Engineer: The target is a UspA domain-containing protein from the Terrabacteria group.

Target sequence: MEISSILYATDGSPHARKALDWVADIAVRRRAKVIIVTAYEPIPRDLGTPYLEELMARRPAEGEALVREAAAVIDQQGLPHEEEVLEGPAAEAILQVAQVRKVDLIVMGSRGRGRLEAALLGSVSQRVVQEAPCPVLIVR

Starting minibinder: SREERLERIAGNFEFEDNGIFILVDPSGFDEDEDDDDDDDKEEILELAFDILDELIDEAMELFRERQ

Predicted starting complex, target first:
Amino acid sequence: MEISSILYATDGSPHARKALDWVADIAVRRRAKVIIVTAYEPIPRDLGTPYLEELMARRPAEGEALVREAAAVIDQQGLPHEEEVLEGPAAEAILQVAQVRKVDLIVMGSRGRGRLEAALLGSVSQRVVQEAPCPVLIVR
Amino acid sequence: SREERLERIAGNFEFEDNGIFILVDPSGFDEDEDDDDDDDKEEILELAFDILDELIDEAMELFRERQ
């Protein structure tokens, strides 16, 4: 089966960082493009000055730093890559990019920032697995 | 033996066909006390990716069948 594009979703968590190494190796073996996706929490637009302006600067900048870090790893392999920094919810952002870009595989960590959670999958990964338009690799 | 190593490596992958996803736990690759040799570690990772490639193809086929 041909894989032309892989979506890598990250929130900077330990599980997402482990997933990045697996994405890189899969993409090399499959000669696939990597679409790096992160989502930041929606910014309430009724906050007022200066809080709205501070969040409008900070949250996208944090997302850009995350995708730049991941892109550097993929770039070291000489692979094509694209980056998406979106205002989420995270599961919806991931699923929308996967559908619009028609990705062949989604790769993500099993859990996000709730590293003390005993559950096998976090809420984002569980929803992505249930609704994805393609197979999902979960890295623990 | 090679077959025993493959079975141990495969135990770090879970394939779920009711949700069409693959789960991998990389921490299992570090627990073998016989793997002090760098060549053994490189071989283990290569076998793990070979297994993963087959699981990805199986998942894609199952996904196509459910559409």

None of these binders has been made or tested, so all structures and binding effects are computed predictions.

The first round mutates the binder with D25I and I56V. What happens?

Analyst: The modelled interface deteriorates. Binder loop residue 25 leaves the target's Arg140 for Trp22. In the binder's third helix, Ile56 rests against target Ile26, whereas the shorter valine only grazes the target. The binder's second strand, which pairs with a target strand, also slips out of register. Either mutation could be responsible, and neither is kept.

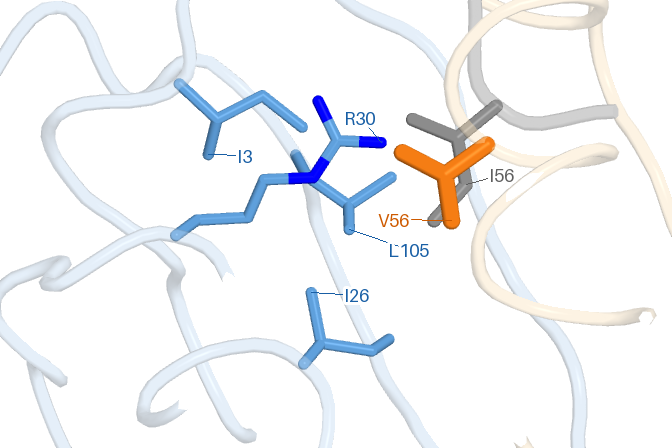
I56V near target Ile3, Ile26, Arg30 and Leu105, with the old side chain gray, the new one orange and target residues blue. These views use one predicted model apiece and draw its polar contacts as dashes; the text counts only contacts that most of the models share.

Engineer: What about L23V with E42A?

Analyst: Predicted affinity is about the same. On the binder's pairing strand, Val23 still reaches target Arg140 but loses leucine's contacts with Leu120 and Ile138. Binder position 42 has no consistent contact either way. The starting design stays.

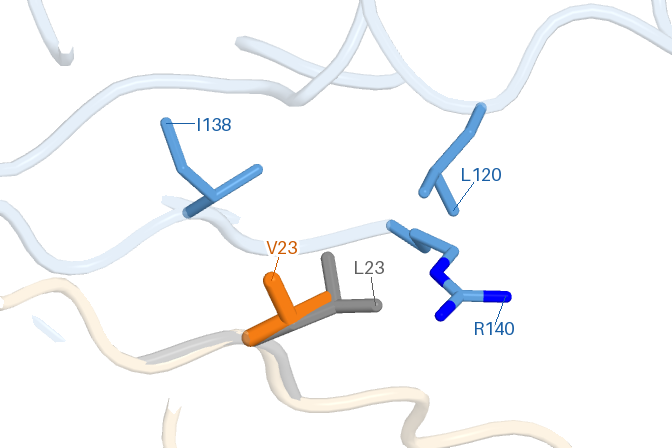
L23V beside target Leu120, Ile138 and Arg140.

Engineer: And V24L with F63W?

Analyst: The modelled interface improves, and this becomes the best design so far. Binder Leu24 gives up target Val139 but keeps Trp22 and the backbone hydrogen bonds to Ile138 and Arg140. Late in the third helix, Trp63 covers target Pro133, Cys134 and Pro135 as phenylalanine did, perhaps benefiting from a broader ring. Binder Asp25 also gains a salt bridge to target Arg140. The two mutations' contributions can't be separated.

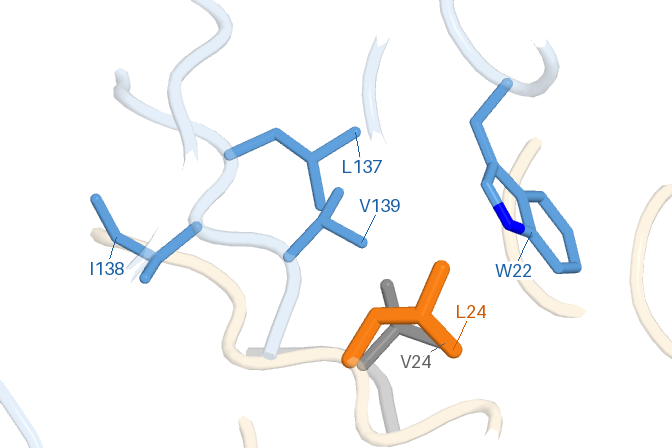
V24L with target Trp22, Leu137, Ile138 and Val139.

Engineer: How do F49L and A59P fare?

Analyst: They are predicted to destabilize the complex severely, and are dropped. Previously binder Phe49 lay against the target's Trp22, Asp25 and Arg29, and binder Ala59 against its Pro135. The variant can't be placed reliably, so its contacts are unknown. Proline lacks the backbone hydrogen a helix needs and may disrupt the third helix, though losing the aromatic ring could also matter.

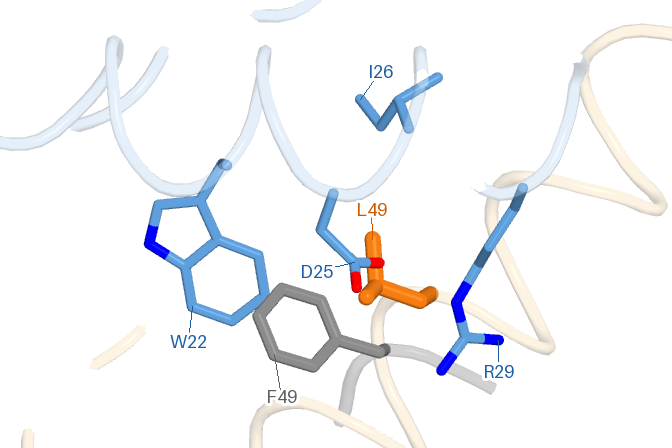
F49L, with the variant laid onto the earlier design's pose, near target Trp22, Asp25, Ile26 and Arg29.

Engineer: And F49V with A59I at the same positions?

Analyst: Predicted affinity is far lower, so both are discarded. The new side chains keep their predecessors' partners, but binder Phe21, Leu23 and Met60 lose target Leu121, Leu120 and Met1, respectively. Valine and isoleucine branch close to the backbone, which helices tend to disfavor, so the binder may sit less well.

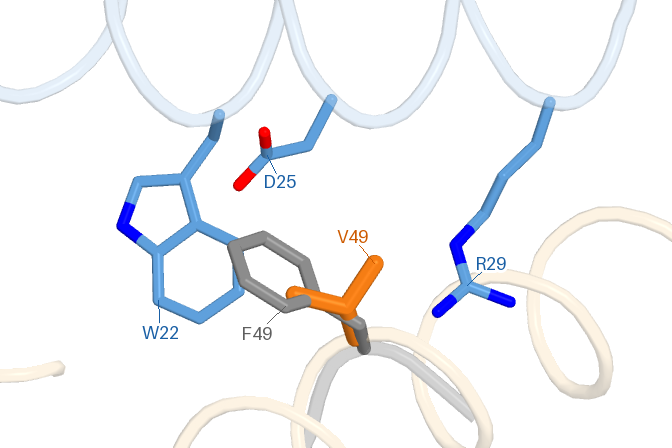
F49V against target Trp22, Asp25 and Arg29.

Engineer: What does I20N do alone?

Analyst: It leaves the modelled interface about as good as before, and isn't adopted. On the pairing strand, Asn20 loses isoleucine's contact with target Pro135 but retains the backbone hydrogen bond to Val136. That hydrophobic contact appears dispensable.

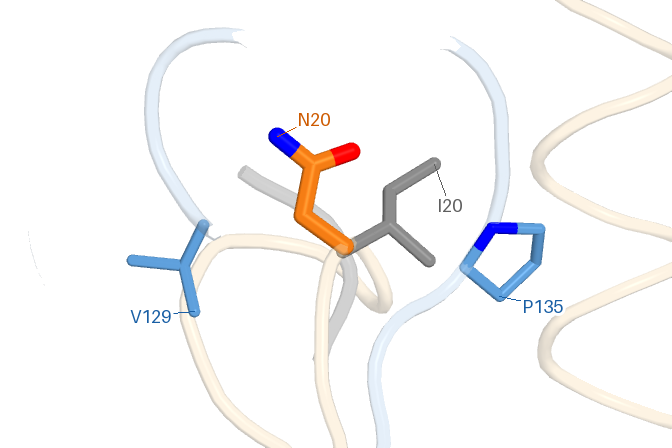
I20N near target Val129 and Pro135.

Engineer: Next come F49Y and L62K.

Analyst: Predicted affinity hardly changes. Binder Tyr49 preserves an aromatic ring against the target's Trp22 and Asp25, though it loses Arg29. Binder position 62 makes no lasting contact as leucine or lysine. The best design so far stands.

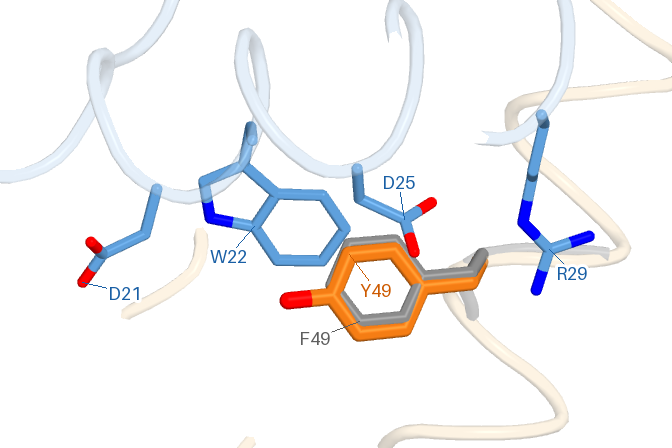
F49Y with target Asp21, Trp22, Asp25 and Arg29.

Engineer: What follows from F21H and L52K?

Analyst: The pair is predicted to destabilize the complex and isn't kept. Binder His21 holds target Val129 and Val136 but loses Leu121. In the third helix, Leu52 sat among target Trp22, Ile26 and Leu137. Lysine loses Leu137 and forms a salt bridge with the target's Asp25, but also brings positive charge near its Arg29. Repulsion and poorer hydrophobic packing may outweigh the bridge.

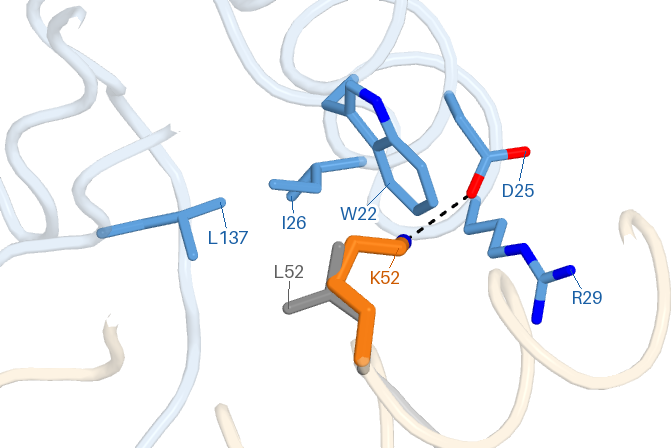
L52K among target Trp22, Asp25, Ile26, Arg29 and Leu137.

Engineer: How about E16D with I56Q?

Analyst: The modelled interface deteriorates sharply, with no dependable placement of the binder, so neither carries forward. Glu16, on the binder's first strand, had no regular target contact, while binder Ile56 touched target Ile26. A polar amide in that hydrophobic spot is a plausible cause, but E16D could also disturb the binder's fold.

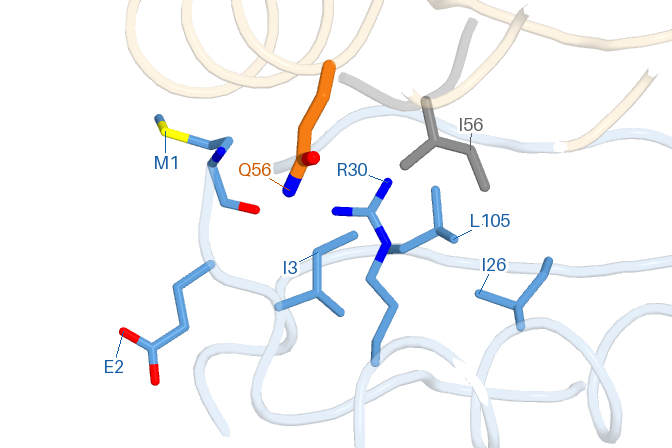
I56Q, with the variant laid onto the earlier design's pose, near target Ile3, Ile26, Arg30 and Leu105.

Engineer: And L23N with D53E?

Analyst: Predicted affinity is much lower, and both are set aside. Binder Asn23 trades hydrophobic contacts with target Leu120 and Ile138 for a hydrogen bond to Arg140. In the third helix, Glu53 keeps aspartate's bonds to target Arg30 and also touches Arg29. The strand pairing shifts, with binder Asn18 bonding to target Val136 and binder Phe21 losing target Val129 and Val136. That suggests trouble in the strand, without clearing D53E.

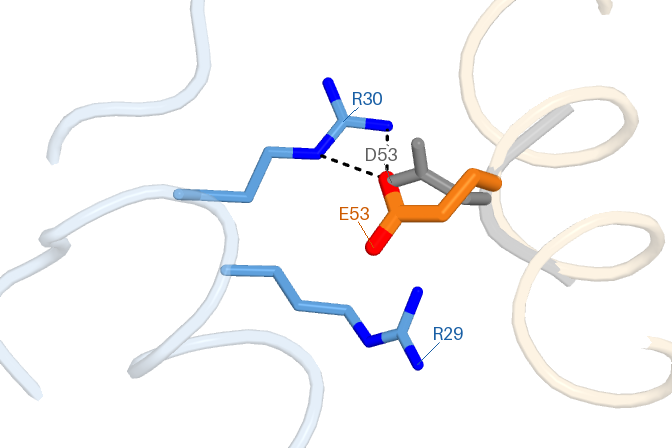
D53E beside target Arg29 and Arg30.

Engineer: What comes of F21Y and I56L?

Analyst: Together they are predicted to stabilize the complex, giving a new best design so far. Binder Tyr21 stays on target Val129 and Val136, though it loses Leu121 here. Binder Leu56 extends beyond target Ile26 to Ile3 and Leu105. Leucine suits helices and may fill this hydrophobic patch better, but tyrosine could also contribute.

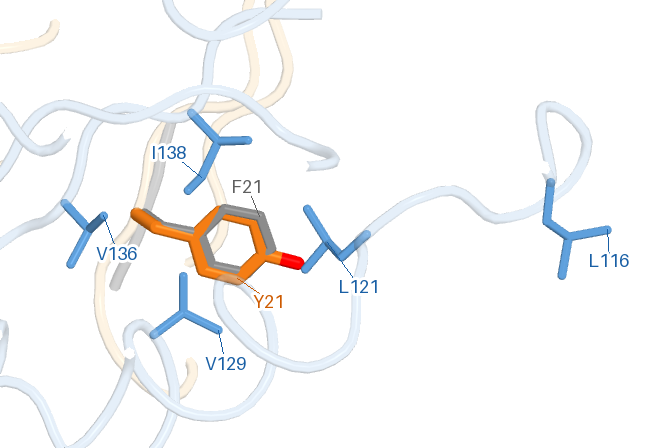
F21Y near target Leu116, Leu121, Val129, Val136 and Ile138.

Engineer: Then Y21L with M60Y?

Analyst: A large deterioration of the modelled interface rules them out. Binder Leu21 leaves target Val129 and takes over binder Ile22's role, contacting target Leu137 and bonding to the backbone of Val136 and Ile138. The strand has slipped. Binder Tyr60 keeps target Met1 and Pro135 but loses Ile3 and Asp104. Perhaps the ring at 21 helps set the register, or a rigid ring at 60 fits less well than flexible methionine.

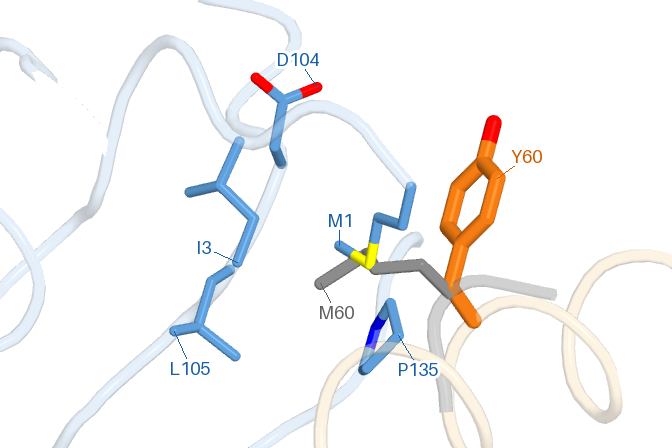
M60Y with target Met1, Ile3, Asp104, Leu105 and Pro135.

Engineer: What about I22A and W63F?

Analyst: They are predicted to destabilize the complex greatly, and neither is retained. Binder Ala22 loses target Leu137, and its backbone bonds move from Val136 and Ile138 to Ile138 and Arg140. Binder Phe63 keeps tryptophan's partners, target Pro133, Cys134 and Pro135. Losing the strand's hydrophobic anchor seems the likelier cause, although the smaller ring may add to it.

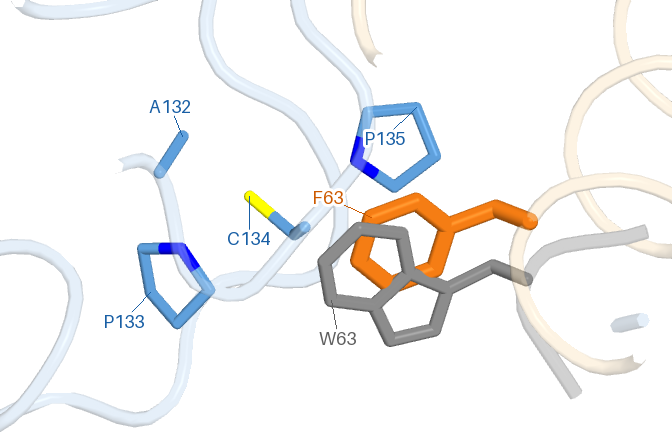
W63F over target Ala132, Pro133, Cys134 and Pro135.

Engineer: What does I20R do?

Analyst: Predicted affinity is higher, making this the best design so far. Binder Arg20 keeps the backbone bond to target Val136 and loses Pro135, just as asparagine did. The contacts don't explain the gain. Positive charge might help this very acidic binder, but that is conjecture.

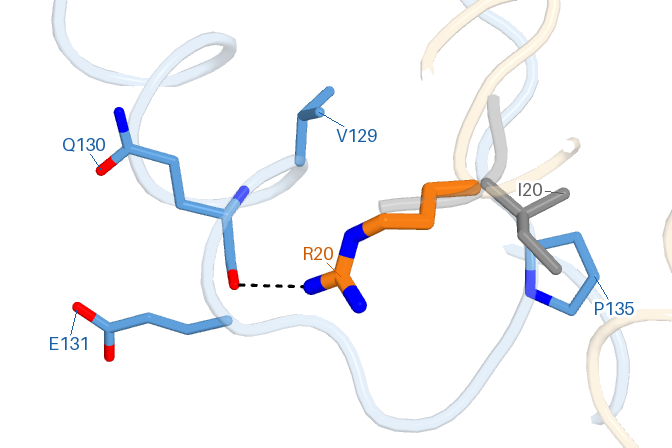
I20R near target Val129, Gln130, Glu131 and Pro135.

Engineer: And R20N from there?

Analyst: The modelled interface deteriorates, so arginine stays. The backbone bond to target Val136 survives, while the distant salt bridge between binder Asp53 and target Arg29 disappears. Since asparagine earlier matched isoleucine, the benefit seems to come from something arginine offers beyond polarity.

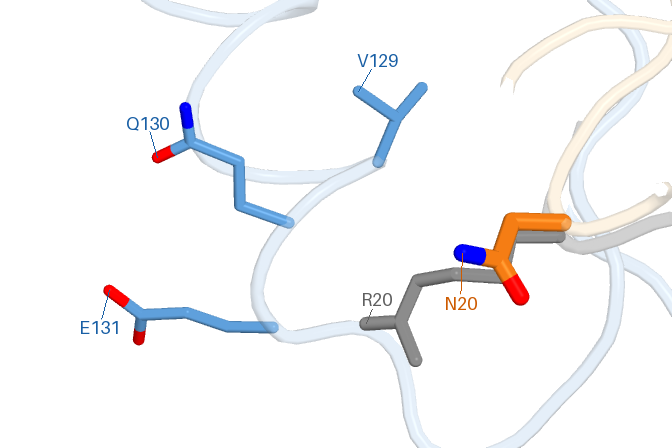
R20N near target Val129, Gln130 and Glu131.

Engineer: What if R20N comes with I51R?

Analyst: Predicted affinity is again lower than for the best design so far, which remains. Binder Asn20 keeps its backbone bond, and position 51 in the third helix has no persistent contact before or after. Binder Pro26 gains target Arg140, but binder Phe49 and Asp53 lose their contacts with target Arg29, and binder Met60 loses target Asp104. An arginine at 51 apparently can't replace the one at 20.

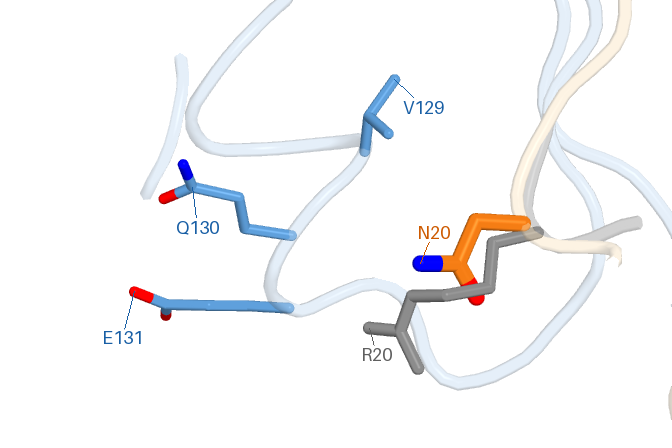
R20N, made with I51R, near target Val129, Gln130 and Glu131.

Engineer: How do N12M and F49Y turn out?

Analyst: They are predicted to destabilize the complex and aren't adopted. Position 12, in the binder's first helix, newly reaches target Trp22, while binder Phe29 loses that contact and binder Pro26 loses target Val139. Binder Tyr49 again keeps target Trp22 and Asp25 without Arg29, and binder Asp53 loses its bridge to that arginine. F49Y was tolerated alongside L62K, so methionine may be crowding the site, though the background also differs.

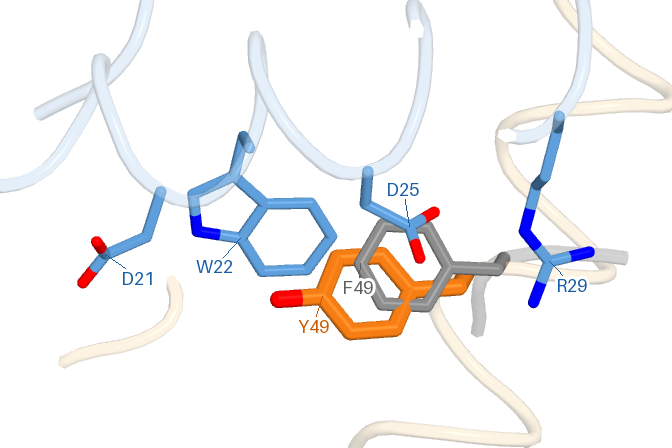
F49Y, made with N12M, beside target Asp21, Trp22, Asp25 and Arg29.

Engineer: Which design is best overall?

Analyst: The one carrying I20R, F21Y, V24L, I56L and F63W. Its predicted affinity is far higher than the starting design's, and its interface is modelled with confidence.

Final sequence: SREERLERIAGNFEFEDNGRYILLDPSGFDEDEDDDDDDDKEEILELAFDILDELLDEAMELWRERQ

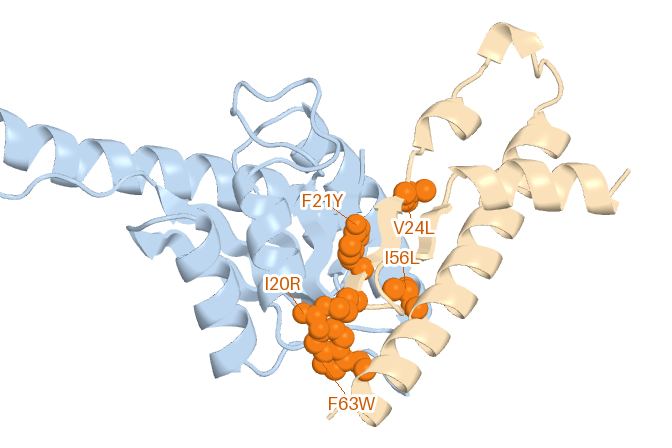
The final complex, with the target pale blue, the binder pale orange and side chains that differ from the start as orange spheres.

Engineer: What does this target want from a binder?

Analyst: The predictions favor a strand at binder positions 20 to 24, paired in register with target Val136, Ile138 and Arg140. They favor arginine at 20, an aromatic ring at 21 against target Val129 and Val136, and sizeable hydrophobic residues at 22 to 24, facing target Leu137, Leu120 and Trp22, respectively. Binder Asp25 adds a salt bridge to target Arg140.

Along the third helix, they favor an aromatic at 49 and leucine at 52 against target Trp22, and leucine at 56 among target Ile3, Ile26 and Leu105. Binder Asp50, Asp53 and Asp57 complement target Arg29 and Arg30, while binder Ala59, Met60 and Trp63 cover the region around target Pro135.

Most of these preferences come from paired mutations and remain tentative. With that caution, the predictions argue against proline or branching near the backbone at 59, valine or leucine at 49, polar residues at 23, 52 or 56, and shrinking the side chains at 21 or 22 that appear to hold the strand in register.